Designing a nanobody against the sigma factor SigV

The helical surface addressed here, on the RNA polymerase sigma factor SigV from Bacillaceae, posed a mixed chemical problem. Aromatic and aliphatic side chains lay among acidic and basic ones, so a binder had to cover greasy patches while accommodating charges of both signs. All structures and binding effects described here were computed predictions, not measurements.

The target sequence was: MDHISLVKKAINGNEKAFESLVKIESEKLYKTAFLYVGNKDDALDVLQETIYKAFISVDQVKQPQFFSTWLTKILIRTAYDVIRRRKKIVLDGKKHGSGSHASF

The starting nanobody was: QVQLQESGGGLVQAGGSLRLSCAASGSSISGDVVGWYRQAPGKEREFVAAIRSDGRTDYADSVKGRFTISRDNAKNTVYLQMNSLKPEDTAVYYCAVFSLAGGFRIYWGQGTQVTVSS

Modelled complex:
Amino acid sequence: MDHISLVKKAINGNEKAFESLVKIESEKLYKTAFLYVGNKDDALDVLQETIYKAFISVDQVKQPQFFSTWLTKILIRTAYDVIRRRKKIVLDGKKHGSGSHASF
Amino acid sequence: QVQLQESGGGLVQAGGSLRLSCAASGSSISGDVVGWYRQAPGKEREFVAAIRSDGRTDYADSVKGRFTISRDNAKNTVYLQMNSLKPEDTAVYYCAVFSLAGGFRIYWGQGTQVTVSS
């Protein structure tokens, strides 16, 4: 079954198709996450959360050919959330007084 | 492999409460995202709530403020506390585990019926 056919099935709620797409994309997604967060444990957290978020929202993909780009955008947004959570923990521990950057 | 068993469903009057359990066996689920989904007769399965390995939670808008998901990693179990139940909450409730072990796979329980009478 080709990639576009799998995406169409996943959009319509086919879980096996969604699992297959994630398996195809997972190595690239992990490497991308690692580039953002810089360590294995955080990259796995980003990957896991990305897959979960994608599963609950895959029906929002309007054109099947954009699936990989859409999935990567979720991953990048998730990576920034992880970075911000780690930065917030450090700042709260040091009691800086600096506010969080809104866009981070 | 992980095996999931939901329990705690039943018949309850509107405004009442139920606590669902999803007990896992075969493998630890402490590192996994675990979710609750529901399916009413004649409708597609819909997302209800999820809890991440670090304890952060997500809720569908329709259940925010009424439902609380939690996990007990020592018991390998995830809970859904359902308060202020409404007839529209009537459905079969399923737990799902998003496992990265051995690749990626979603494990589902067999479901537990929740019926809310008016």

Residues were numbered sequentially along each chain, not by an antibody scheme. In the starting model, the binder's Val33, Tyr37, Phe47, Ala50, Phe98, Ile106 and Trp108 together covered the target's Tyr52 and Phe55, while binder Arg52 and Arg56 paired with target Glu49. Each trial was compared with the best design so far, called the reference.

R56N, in CDR2, was predicted to have no real effect on binding. The binder's Arg56 had formed a salt bridge with target Glu49 while lying against the like-charged Arg85. Asparagine gave up the bridge and only grazed Arg85, which now paired with binder Asp54. The gains and losses may have cancelled, and the reference stood.

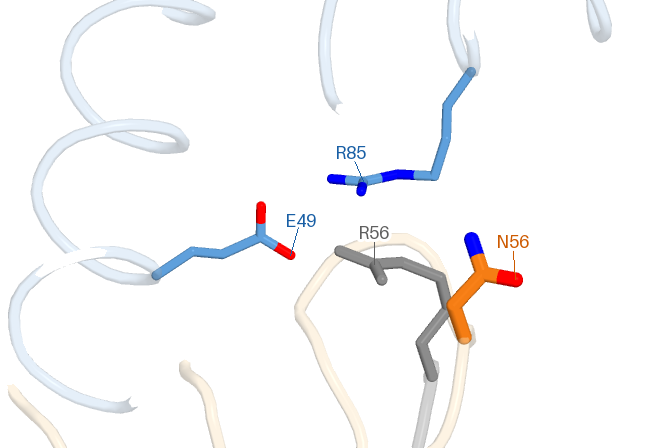
R56N is shown near target Glu49 and Arg85, with the old side chain gray, the new one orange and target residues blue. In every panel, a dashed line is a polar contact in that particular model; only those that persist from model to model count as bonds in the text.

When V33D/F104Y was introduced, predicted binding was impaired. The binder's Val33 in CDR1 had rested on target Gln48 and Tyr52, and Phe104 in CDR3 on Phe18, Glu19, Val22 and Ile51. The variant could not be placed reliably and was dropped. Burying an aspartate near target Glu49 might have been costly, but neither mutation was tested alone.

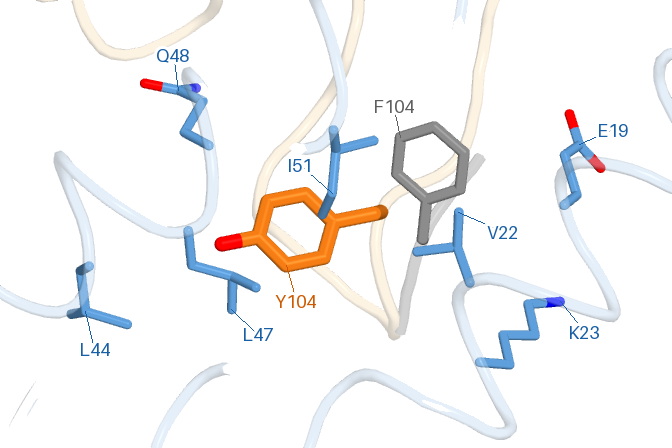
F104Y is shown with the variant laid onto the earlier pose, near target residues including Glu19, Val22 and Ile51.

Following I106L, the modelled complex was less stable. Ile106 in CDR3 had touched target Phe55 and made a backbone hydrogen bond to Glu19. Leucine yielded no trustworthy pose and was not kept. Since the two side chains differ mainly in branching, shape perhaps mattered here as well as hydrophobicity.

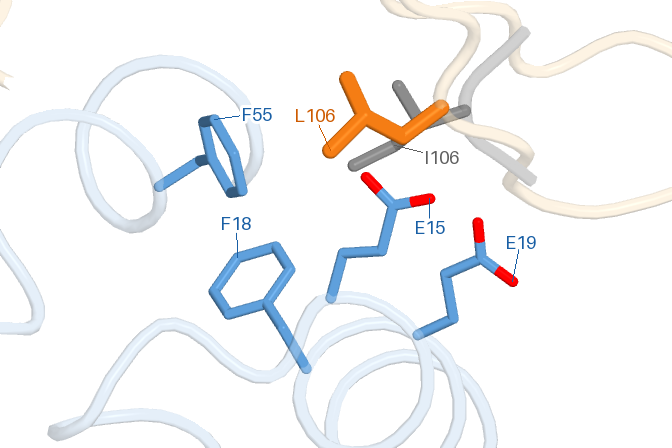
I106L is shown with target Glu15, Phe18, Glu19 and Phe55.

R56K was predicted to be unfavorable. Lysine retained the positive charge beside target Arg85, and may have bridged to Glu49 less well than arginine's broad guanidinium group. With no dependable pose, that remained conjecture, and the reference was unchanged.

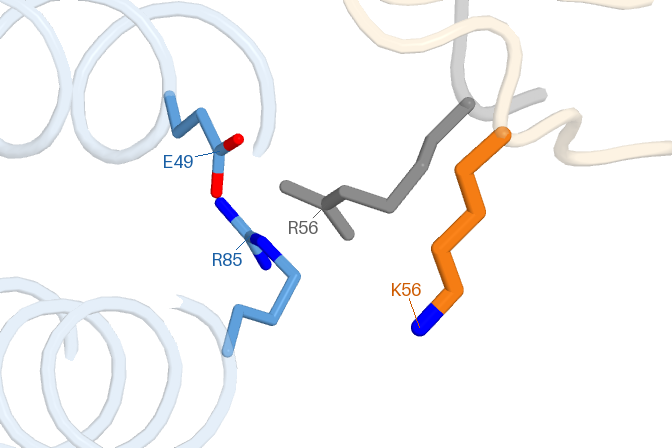
R56K is shown with target Glu49 and Arg85.

With R105Y, the computed verdict was impairment. Arg105 in CDR3 had only brushed target Glu19, and the tyrosine variant had no reliable placement. So slight a contact did not explain the loss, and arginine stayed.

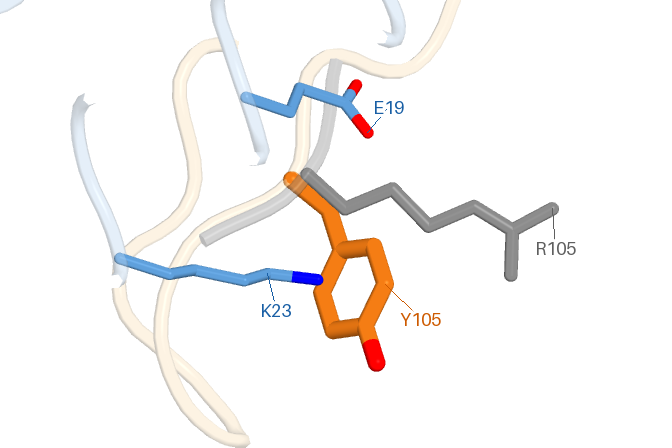
R105Y is shown with target Glu19 and Lys23.

After D58N, the complex was predicted to be about equally stable. Asp58 in CDR2 had scarcely reached target Tyr52, whereas asparagine settled against it. Binder Leu100 also met target Leu47, and the backbone of binder Phe98 bonded to Gln48. These additions brought no clear benefit and were not carried forward.

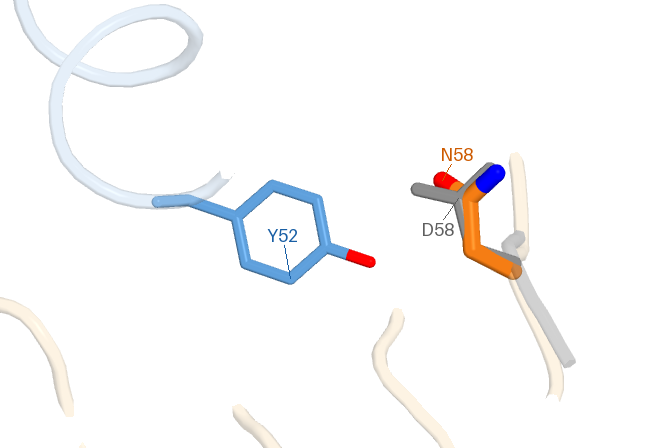
D58N is shown beside target Tyr52.

D54S had essentially no predicted effect. Neither aspartate nor serine at this CDR2 position held a steady contact with the target, which probably explained the indifference. Binder Arg52 no longer sat close to target Lys53, but the reference kept its place.

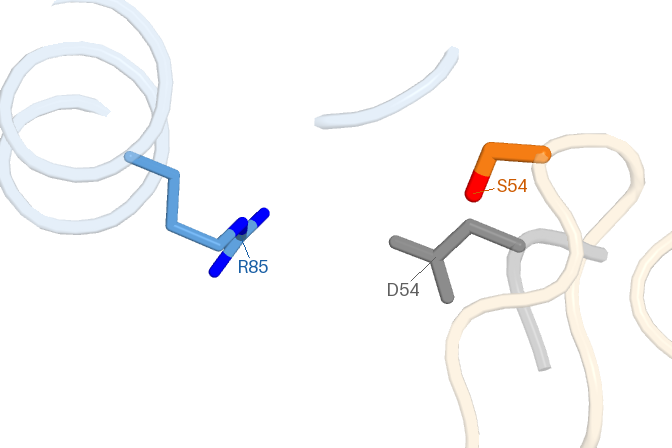
D54S is shown with target Arg85.

When G31Q was introduced, modelled binding was about unchanged. This CDR1 position hydrogen-bonded to target Gln48 through its backbone, which glutamine did just as glycine had. The backbone bond from binder Phe98 to Gln48 appeared again, without earning the variant a place.

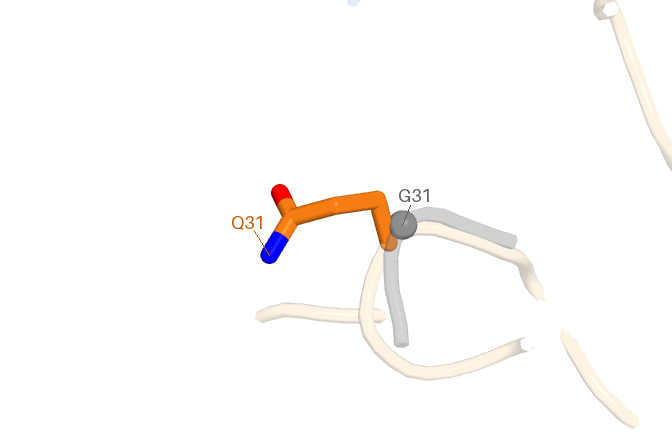
G31Q is shown with no target residue close enough to draw.

Following G31L, predicted stability was likewise about the same. Leucine preserved the backbone bond to target Gln48, and binder Phe98 again added its own. Polar and greasy replacements thus behaved alike, suggesting that the side chain here lay outside the interface. Gly31 remained.

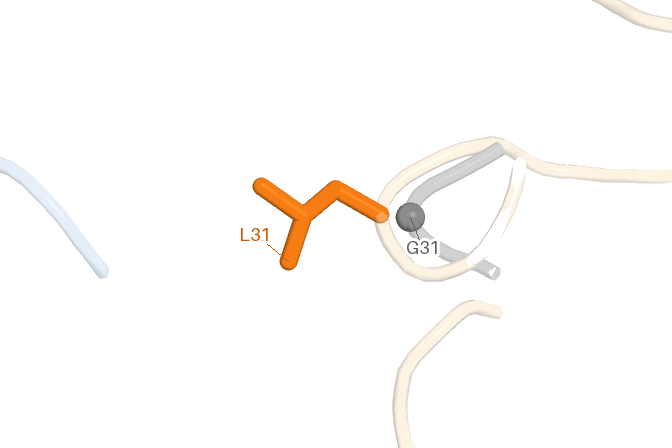
G31L is shown, with no target residue within drawing range.

D32N/F98Y was predicted to be strongly favorable and became the reference. At CDR1 position 32, asparagine grazed target Gln48 as aspartate had. At CDR3 position 98, tyrosine kept phenylalanine's contacts with target Tyr52 and Phe55. Elsewhere, binder Val33 gained a backbone hydrogen bond to Gln48, and binder Asp54 paired with Arg85, though it also approached the like-charged Glu49. Removing a charge and adding a hydroxyl may have seated the loops better, but this trial could not divide the credit.

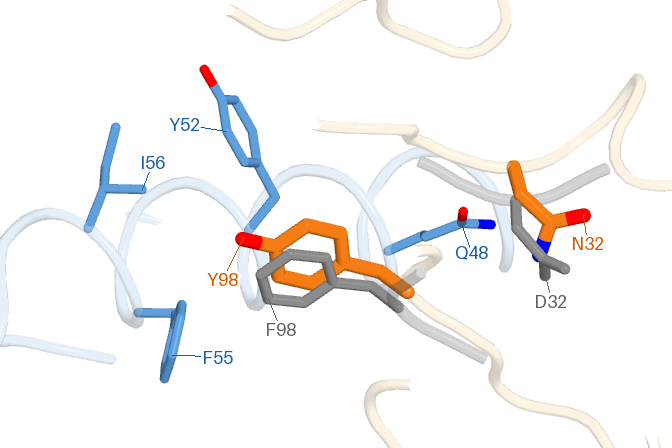
D32N/F98Y is shown with target Gln48, Tyr52, Phe55 and Ile56.

With R105K, the predicted verdict was no appreciable change. In the new reference, binder Arg105 lay near the like-charged target Lys16, while lysine just reached Glu19. Together with the tyrosine result, this suggested that a flexible, positive side chain suited the position. Arginine was retained.

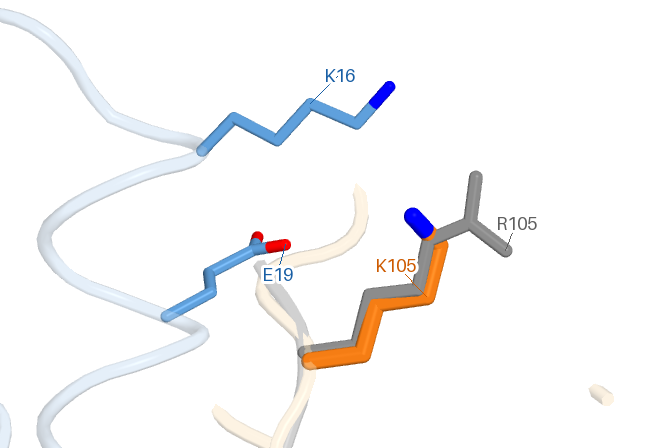
R105K is shown with target Lys16 and Glu19.

Following R56S, the modelled complex was more stable, and the mutation was carried forward. Serine surrendered the salt bridge to target Glu49 but ended the crowding of positive charge against Arg85. Binder Asp54 moved clear of Glu49 and added a salt bridge to Arg86, although binder Gly31 lost its bond to Gln48. A small neutral residue probably left Asp54 freer to engage both arginines. Asparagine had brought no gain, but it was larger and had been tried in an earlier reference.

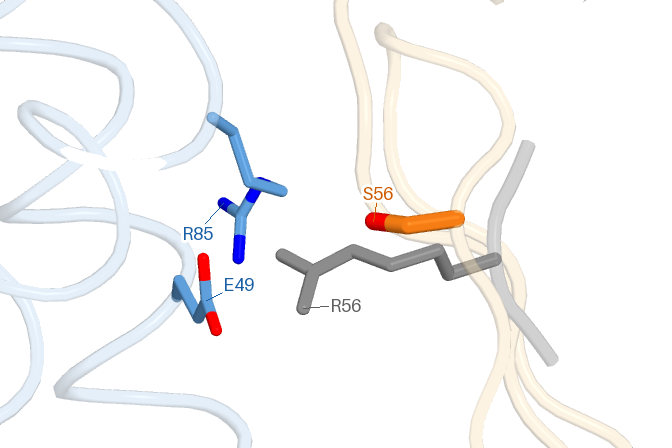
R56S is shown with target Glu49 and Arg85.

F104Q was favorable in the prediction and joined the reference. Phenylalanine had covered target Phe18, Glu19, Val22 and Ile51, whereas glutamine only skimmed Glu19 and Lys23. In exchange, binder Tyr98 reached Ile51, and the backbones of binder Gly103 and Arg105 hydrogen-bonded to Lys23 and Glu19, respectively. The ring had looked useful in isolation, yet giving it up apparently let the whole CDR3 loop lie better against the target.

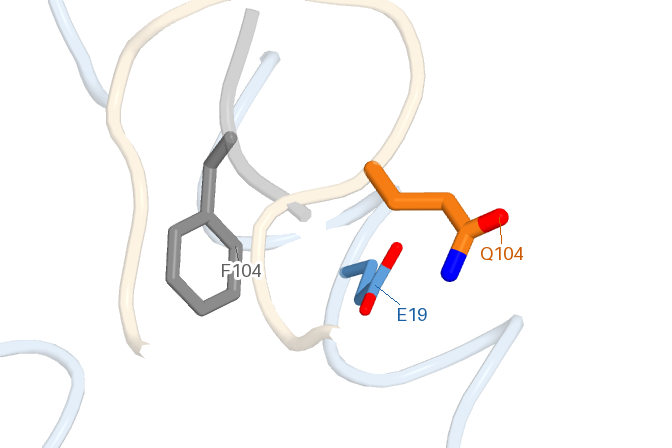
F104Q is shown near target Glu19, with the old binder laid onto the new pose.

When D54E/Q104I was introduced, predicted binding suffered, and the pair was discarded. The longer glutamate bridged only target Arg85, where aspartate had also held Arg86. Isoleucine made fuller contact than glutamine, against Val22, Lys23 and Ile51. However, hydrogen bonds were lost from binder Ser56 to Arg85, from Tyr98 to Gln48 and from Gly103 to Lys23. Either mutation could have been responsible.

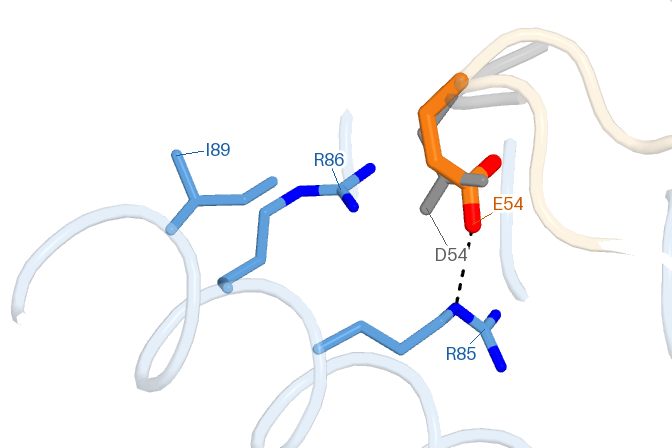
D54E is shown with target Arg85, Arg86 and Ile89.

After Y98T, the computed complex was far less stable. Tyrosine had spanned target Gln48, Ile51, Tyr52 and Phe55, with a backbone bond to Gln48, but threonine reached only Ile51. Binder Gln104 shifted onto Val22, Ser26 and Ile51, and the backbone bonds from binder Gly103 and Arg105 disappeared. A hydroxyl on a short side chain evidently could not replace the ring, which seemed to support the surrounding loop. Tyr98 stayed.

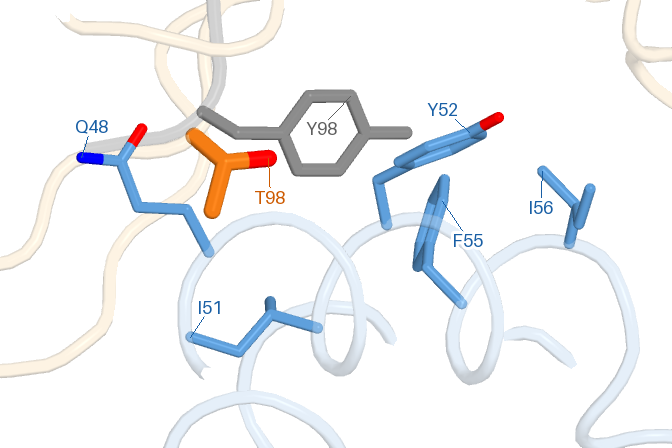
Y98T is shown with target Gln48, Ile51, Tyr52, Phe55 and Ile56.

L100V was predicted to be unfavorable and was set aside. Leu100 in CDR3 had lain against target Leu44, Leu47 and Gln48, and the shorter valine missed Leu44. The backbone bond from binder Tyr98 to Gln48 also went, although that from Gly31 returned. Leucine's extra reach probably served this hydrophobic patch.

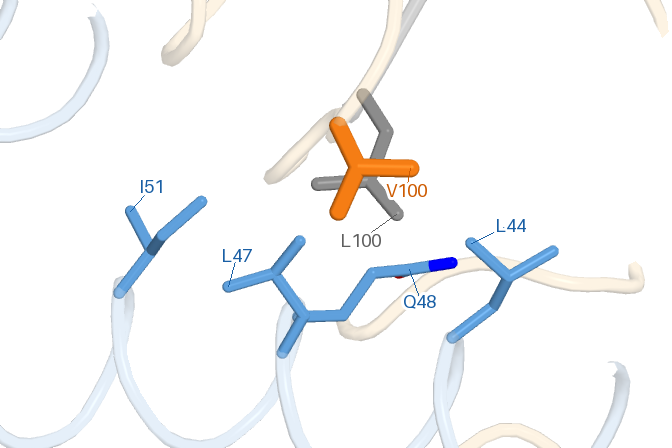
L100V is shown with target Leu44, Leu47, Gln48 and Ile51.

With Y98F/Q104F, the predicted verdict was severe impairment, so the reference stood. Binder Phe98 kept target Tyr52 and Phe55 but lost Gln48 and Ile51. Phe104 resumed its old contacts, and the backbone bonds from binder Gly103 and Arg105 vanished. The loss was larger than the earlier gain from F104Q alone, suggesting that the hydroxyl of Tyr98 mattered too, although the contacts showed no partner for it.

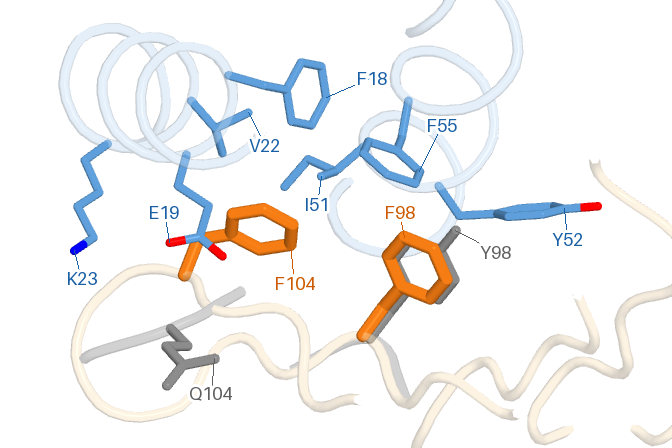
Y98F/Q104F is shown with target residues including Phe18, Glu19, Ile51, Tyr52 and Phe55.

The best design carried D32N/R56S/F98Y/F104Q. It was predicted to bind far better than the start, with a confidently modelled interface.

Its sequence was: QVQLQESGGGLVQAGGSLRLSCAASGSSISGNVVGWYRQAPGKEREFVAAIRSDGSTDYADSVKGRFTISRDNAKNTVYLQMNSLKPEDTAVYYCAVYSLAGGQRIYWGQGTQVTVSS

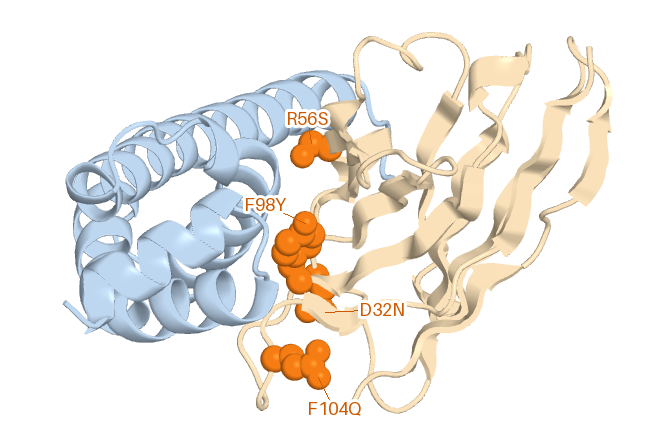
The final complex is shown with the target pale blue, the binder pale orange and the mutated side chains as orange spheres.

Overall, the predictions favored a hydrophobic core over the target's Ile51, Tyr52, Phe55 and Ile56. Binder Tyr98 sat at its center, supported by Val33, Tyr37, Phe47, Ala50, Ile106 and Trp108, with Leu100 extending to target Leu44 and Leu47. Around it they favored backbone hydrogen bonds to target Gln48, Glu19 and Lys23, apparently helped by a polar glutamine at binder position 104. Charges were matched locally: binder Arg52 with target Glu49, Asp58 with Lys53, and Asp54 with Arg85 and Arg86, beside a small neutral Ser56. The predictions argued against shrinking binder positions 98 or 100, changing the branching at 106, placing an aromatic ring at 104 or 105, or keeping a positive charge at 56 next to the target's arginines.